The binder covered a patch of the DUF971 domain-containing protein where β-strands run beside a loop bearing aromatic side chains. It was a helical minibinder of 93 residues. All structures and binding effects described here were computed, and none was measured.

Target sequence: MSSTYQSFRIEWQGIRIEIRWAPNWTNSSKYPVAHLELISDGRVKLPVTETGYRSHFTSREAVEEHGGPVAFAIAWLDHEAQSETWQCHVDQGKQLSLF

Starting binder sequence: SELFERARERLAELLAEATNSEVAELIRMALRFIEEEESTDMPPDQRRDEIRDFKQALKLFAKIIKDEKEREEVEREKDAFIEILEEIERERQ

Structure prediction before any mutation:
Amino acid sequence: MSSTYQSFRIEWQGIRIEIRWAPNWTNSSKYPVAHLELISDGRVKLPVTETGYRSHFTSREAVEEHGGPVAFAIAWLDHEAQSETWQCHVDQGKQLSLF
Amino acid sequence: SELFERARERLAELLAEATNSEVAELIRMALRFIEEEESTDMPPDQRRDEIRDFKQALKLFAKIIKDEKEREEVEREKDAFIEILEEIERERQ
């Protein structure tokens, strides 16, 4: 059977994001791979993507142990938001909005 | 594209001949990717991101295979398909 996606919508740092989750992406019961997609509203930049779409293949168990795809995605975004690249992007956006 | 059409034909032949179930699964992953790429009209920057992410999925799948012989066979098929994906990326750049 092809992958079935669940869809969740959140707001993170003022950005609306759709989270799509396919816990049974592979047909291998022995080595199951799951698929997580993050799609920002308006395709605006996120810490994990320049284009507003990010695909992430991962273990189903790891995501479930973290508390599910929403909790996992927020933790991932929060972690990557600590980067100098993201902080620079946020600061540049504030400067442009003041002008 | 012609590269995807040739890859689809070769992958279908390899799938029919595969005796390693994990090689068969990698081939099915690649065929599904081609079908979705050919059926989806998307911007070039989104396509680049999807190709990058799919390469990581192939690498993850191969990495978690514990049997060394099965993993070696999967790695060969993975490398061949990744080269096709990288050629597609170069032609778009």

At the start, the binder's second helix lay against the target loop containing Trp25, Thr26, Asn27 and Tyr31. Its third helix touched the same loop and extended along the target strand from Tyr53 to Phe57. Each swap was made in the working design, the highest-ranked binder up to that point.

The first design combined Glu50Asp and Phe61Tyr and ranked about level with the start. Both positions lay in the third helix. The shorter Asp50 only grazed target Tyr53, against which the glutamate had rested, while Tyr61 kept the contact with target Val33 and added Tyr31. Binder Phe54 also reached target Phe57. Gains and losses may have offset each other, and neither swap was kept.

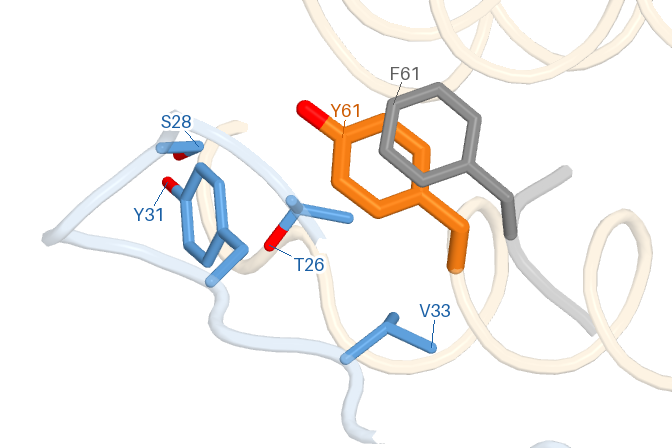
Phe61Tyr is shown with the old side chain in gray, the new one in orange, and target Thr26, Ser28, Tyr31 and Val33 in blue. These views use one predicted model apiece and draw its polar contacts as dashes; only those that persist from model to model count as bonds in the text.

Glu25Gln, in the second helix, gave a poorer predicted binder. The glutamate had lain against target Asn27 and formed a hydrogen bond with its backbone. A neutral amide generally accepts such bonds less strongly than a carboxylate, which may have mattered, but the variant could not be placed reliably on the target.

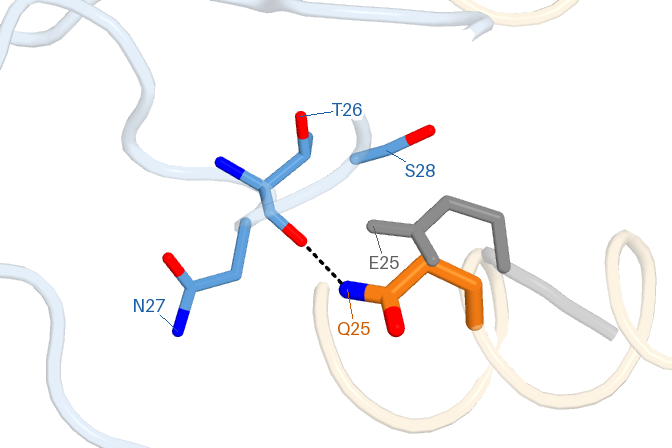
Glu25Gln is shown beside target Thr26, Asn27 and Ser28.

Arg48Gln and Phe54Thr, made together in the third helix, were computed to be unfavorable. Binder Arg48 had made no consistent contact, whereas Phe54 had leaned on target Trp25. Trading that ring for a small polar group was the likelier cause, although the swaps were not separated and the variant's position was uncertain.

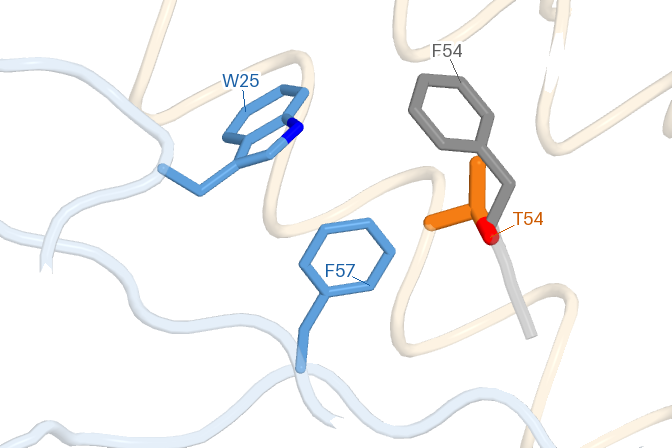
Phe54Thr is shown with target Trp25 and Phe57.

With Met29Gln, the design ranked lower. The methionine had projected from the second helix onto target Trp25 and Thr26. Glutamine has a similar reach, but its polar tip is costly to shield from water and probably suited this surface less well. No dependable arrangement of the complex emerged.

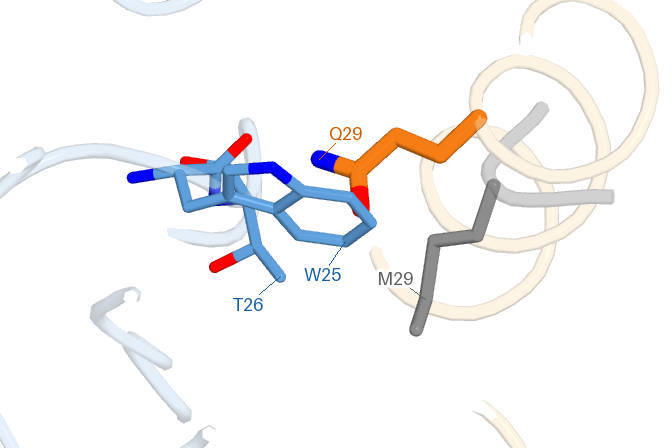
Met29Gln is overlaid on the working design's pose, near target Trp25 and Thr26.

Glu25Pro was expected to reduce affinity. Proline cannot reproduce the glutamate's hydrogen bond to the backbone of target Asn27, and it may also have disturbed the binder's second helix. The model did not settle on a binding position, so neither explanation could be checked.

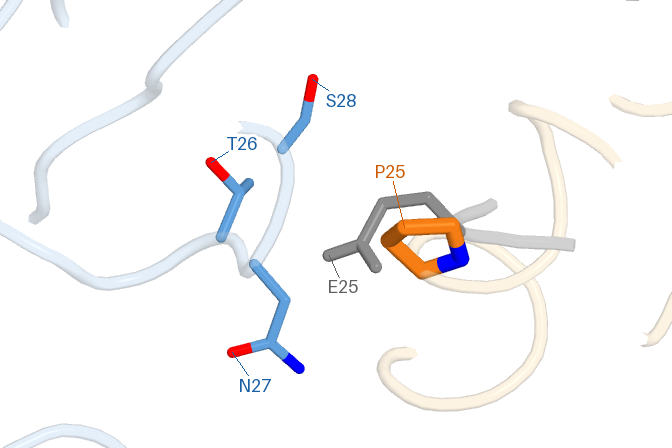
Glu25Pro is overlaid on the working design's pose, beside target Thr26, Asn27 and Ser28.

A design carrying Leu60Ala and Lys66Glu was expected to be a weaker binder. Leu60, in the third helix, had covered target Val33, Phe57 and Thr58, a span beyond alanine's methyl group. Lys66, in a binder loop, had merely brushed target Tyr31. Lost hydrophobic contact was a plausible cause, but the new contacts were unresolved and the charge reversal could have contributed.

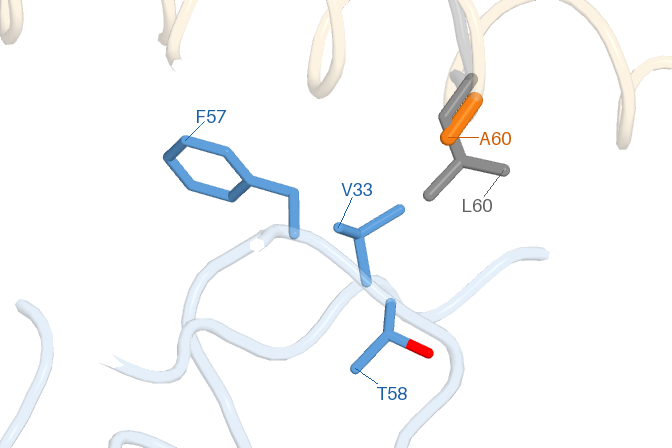
Leu60Ala is overlaid on the working design's pose, with target Val33, Phe57 and Thr58.

Pairing Arg32Met with Lys66Glu produced a poorer predicted binder. From the second helix, Arg32 had rested on target Trp25 and donated a hydrogen bond to its backbone. Methionine retains a long nonpolar chain but offers neither a donor nor a charge. The pair also made the binder more negative, and with no trustworthy model of the complex, neither swap could be singled out.

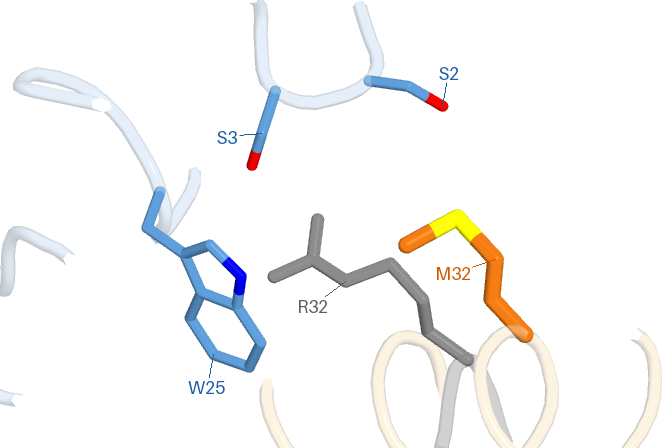
Arg32Met is overlaid on the working design's pose, near target Ser2, Ser3 and Trp25.

Arg32His, made alone, ranked lower. Histidine is shorter than arginine and mostly uncharged, so it probably could not match the long, positive side chain that had lain along target Trp25. Its own contacts remained undefined, and the starting sequence was still the working design.

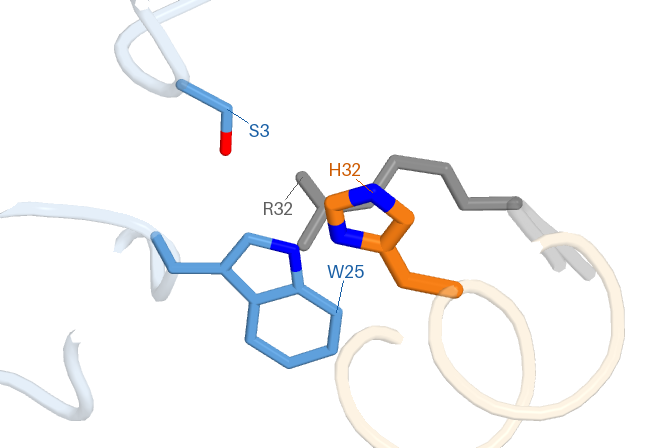
Arg32His is shown with target Ser3 and Trp25.

Glu25Gln together with Gln46Trp was expected to enhance affinity greatly. In the third helix, Gln46 had offered only a hydrogen bond to target Arg43. Trp46 spread across target Ile39, Arg43, Thr51, Gly52 and Tyr53 and hydrogen-bonded to the Thr51 backbone. An indole suits such a site because it combines a broad, flat face with an NH donor.

The binder also shifted. Its Gln25 lay on target Tyr31 instead of Asn27, its Glu22 gained a hydrogen bond to that tyrosine, and its Phe33 met target Trp25 and Phe57, while its Leu60 left target Val33 and Thr58. Since Glu25Gln alone had ranked lower, the tryptophan most likely drove the gain. Both swaps entered the working design.

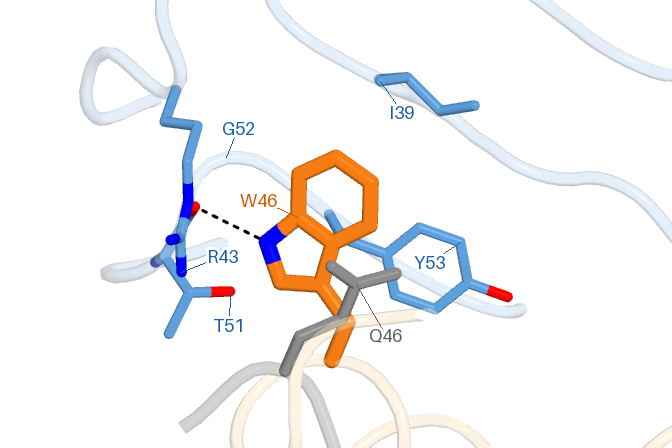
Gln46Trp is shown among target Ile39, Arg43, Thr51, Gly52 and Tyr53.

On this new background, Met29Gln was computed to be strongly unfavorable. The methionine had been resting on target Thr26, and the glutamine variant had no well-defined placement. The same swap had now ranked lower in both settings, which suggested that this position needed nonpolar character as well as length.

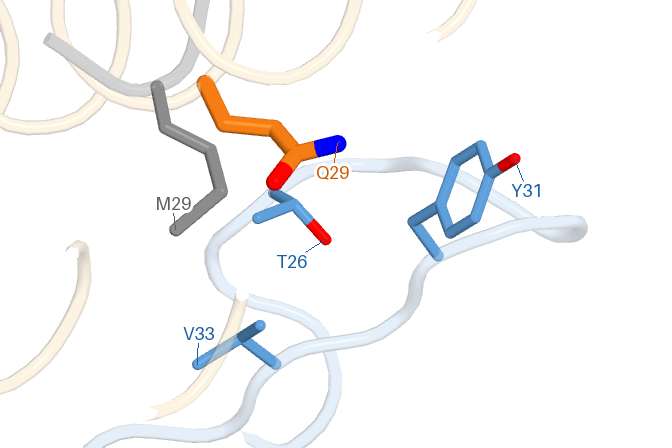
Met29Gln is overlaid on the working design's pose, near target Thr26, Tyr31 and Val33.

Phe54Trp gave a far poorer predicted binder. The phenylalanine had fitted against target Trp25 and Phe57, and the larger indole may have crowded them, though the model was too uncertain to show this. Taken with the earlier design containing threonine here, the result hinted at a space sized for phenylalanine.

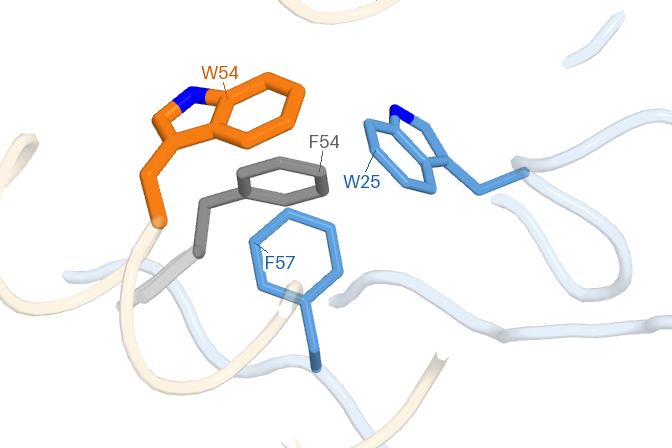
Phe54Trp is shown beside target Trp25 and Phe57.

The design with Asp53Ser ranked lower. From the third helix, Asp53 had lain along target Ser55, His56 and Phe57, hydrogen-bonding to the serine and to the backbone of His56 and Phe57. Ser53 still bonded to target Ser55 and Phe57 but lost His56 and covered less of the strand. Binder Arg52 gained a bond to the backbone of target Ser55, while binder Arg32 lost its bond to target Trp25. A hydroxyl seemed only a partial substitute for the carboxylate.

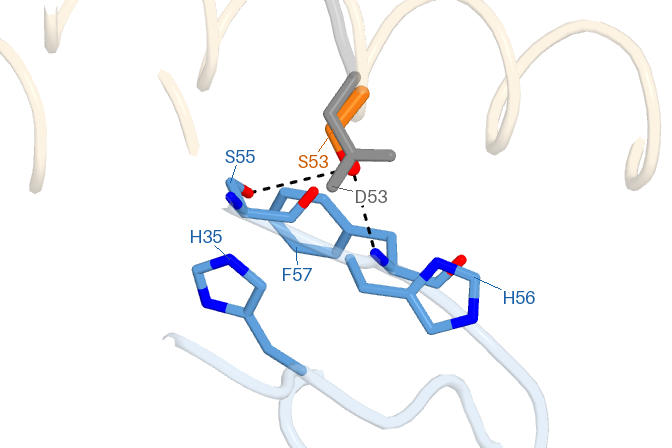
Asp53Ser is shown with target His35, Ser55, His56 and Phe57.

Asp53Glu was expected to reduce affinity sharply. The longer side chain formed a salt bridge with target Arg54 and kept the bond to the Phe57 backbone, but gave up those to Ser55 and His56. The binder moved, picking up contacts with target Thr26, Val33 and Thr58, while its Phe33 left target Trp25 and Phe57 and its Glu22 lost the bond to target Tyr31. The charge was unchanged, so the extra methylene apparently spoiled a precise fit.

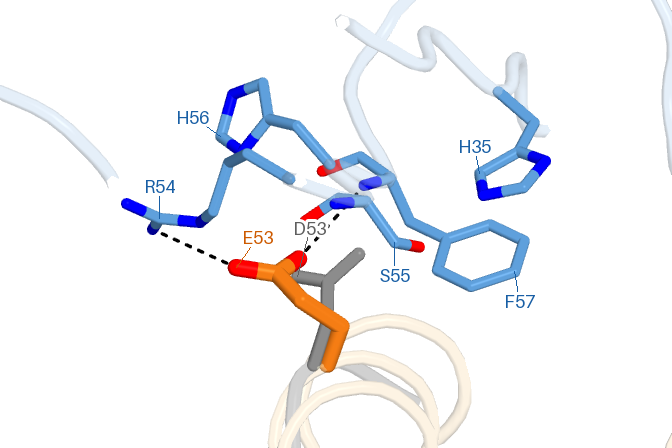
Asp53Glu is shown with target His35 and the strand from Arg54 to Phe57.

Asp45Leu, early in the third helix, ranked far lower. The aspartate had formed a salt bridge with target Arg43 and touched Thr51. Leucine has a similar branched shape but no charge, and presumably left the arginine without its partner. Where this variant would sit could not be established.

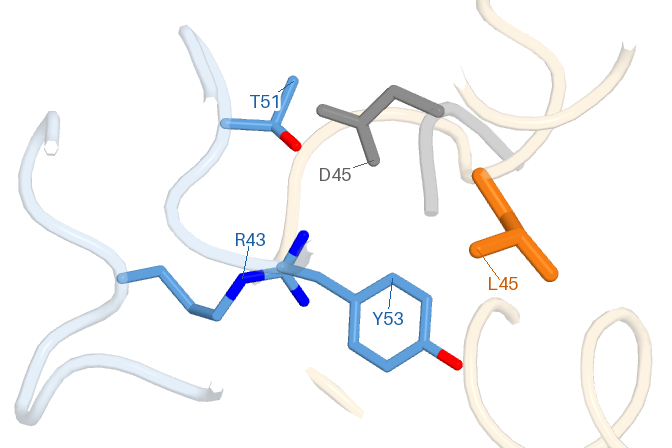
Asp45Leu is shown near target Arg43, Thr51 and Tyr53.

With Glu22Pro and Met42Phe, the design was expected to be a much weaker binder. In the second helix, Pro22 still touched target Tyr31 but lacked the glutamate's hydrogen bond. In a binder loop, Phe42 kept the methionine's contact with target Tyr53 and added Ile39. Binder Trp46, however, lost Ile39, and binder Phe33 lost target Trp25 and Phe57. The new ring may have competed with Trp46 for space, though its effect could not be separated from the proline's.

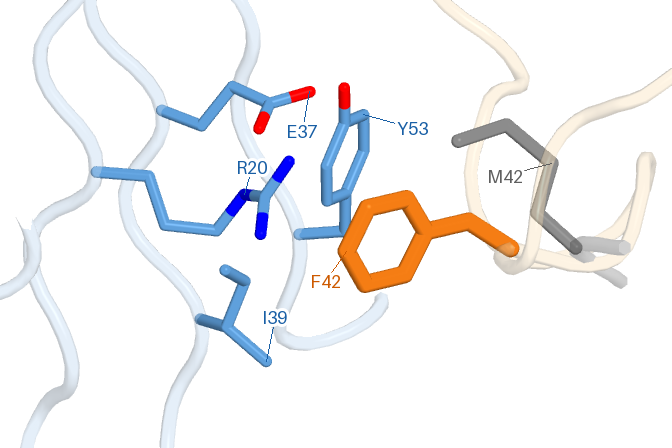
Met42Phe is shown with target Arg20, Glu37, Ile39 and Tyr53.

Glu50Lys made a better predicted binder. In the working design, Glu50 had touched target Ser55 while sitting close to the like charge of target Glu37. Lys50 lay against both Tyr53 and Ser55 of the target, and binder Glu36 gained a contact with target Tyr5. No salt bridge to Glu37 appeared, so relief of repulsion and added packing were the likely benefits. The earlier aspartate at this position had left the negative charge in place. Lys50 joined the working design.

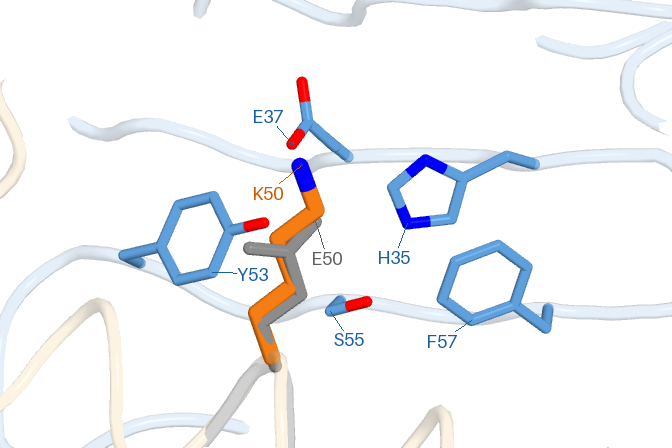
Glu50Lys is shown among target His35, Glu37, Tyr53, Ser55 and Phe57.

Arg32Lys was computed to be roughly neutral. Lysine stayed on target Trp25 and bonded to target Ser3, replacing the arginine's hydrogen bonds to Thr4 and the Trp25 backbone. Binder Glu36 and Ile64 no longer rested on target Tyr5 and Tyr31, respectively. Set beside the histidine and methionine designs, this suggested that a long, positive side chain mattered more than any particular hydrogen bond. Arginine was retained.

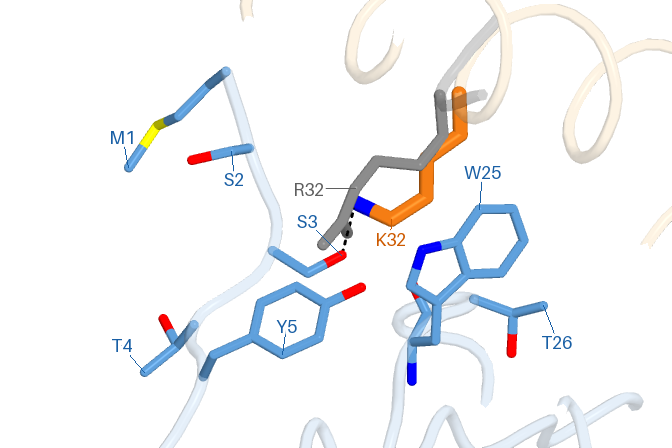
Arg32Lys is shown with target Ser3, Thr4, Tyr5, Trp25 and their neighbors.

The best design overall carried Glu25Gln, Gln46Trp and Glu50Lys. It ranked far higher than the start, and its interface was predicted with confidence.

Final binder sequence: SELFERARERLAELLAEATNSEVAQLIRMALRFIEEEESTDMPPDWRRDKIRDFKQALKLFAKIIKDEKEREEVEREKDAFIEILEEIERERQ

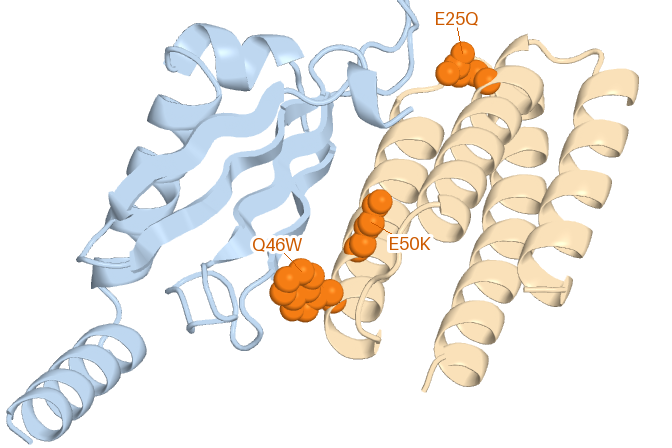
The final complex is shown with the target in pale blue, the binder in pale orange, and the side chains that differ from the start as orange spheres.

Along the target's strands, the predictions favored tryptophan at binder position 46, covering the patch around target Ile39 and Tyr53. They also favored charges matched to their surroundings, with aspartate at binder position 45 facing target Arg43 and lysine at position 50 in place of an acid near target Glu37. Binder position 53 was best served by aspartate, whose length suited hydrogen bonding along target Ser55 to Phe57.

Around target Trp25, Thr26 and Phe57, the preferred binder offered a nonpolar methionine at 29, phenylalanines at 33 and 54, and arginine or lysine at 32. Its Glu22 bonded to target Tyr31 and Lys30, although that position was never changed alone and position 33 was never changed at all. The predictions argued against a polar amide at binder position 29, histidine at 32, loss of the charge at 45, a shorter or longer residue at 53, and a bulkier ring at 54. They did not reward a new salt bridge or aromatic contact when it came with the loss of established packing elsewhere.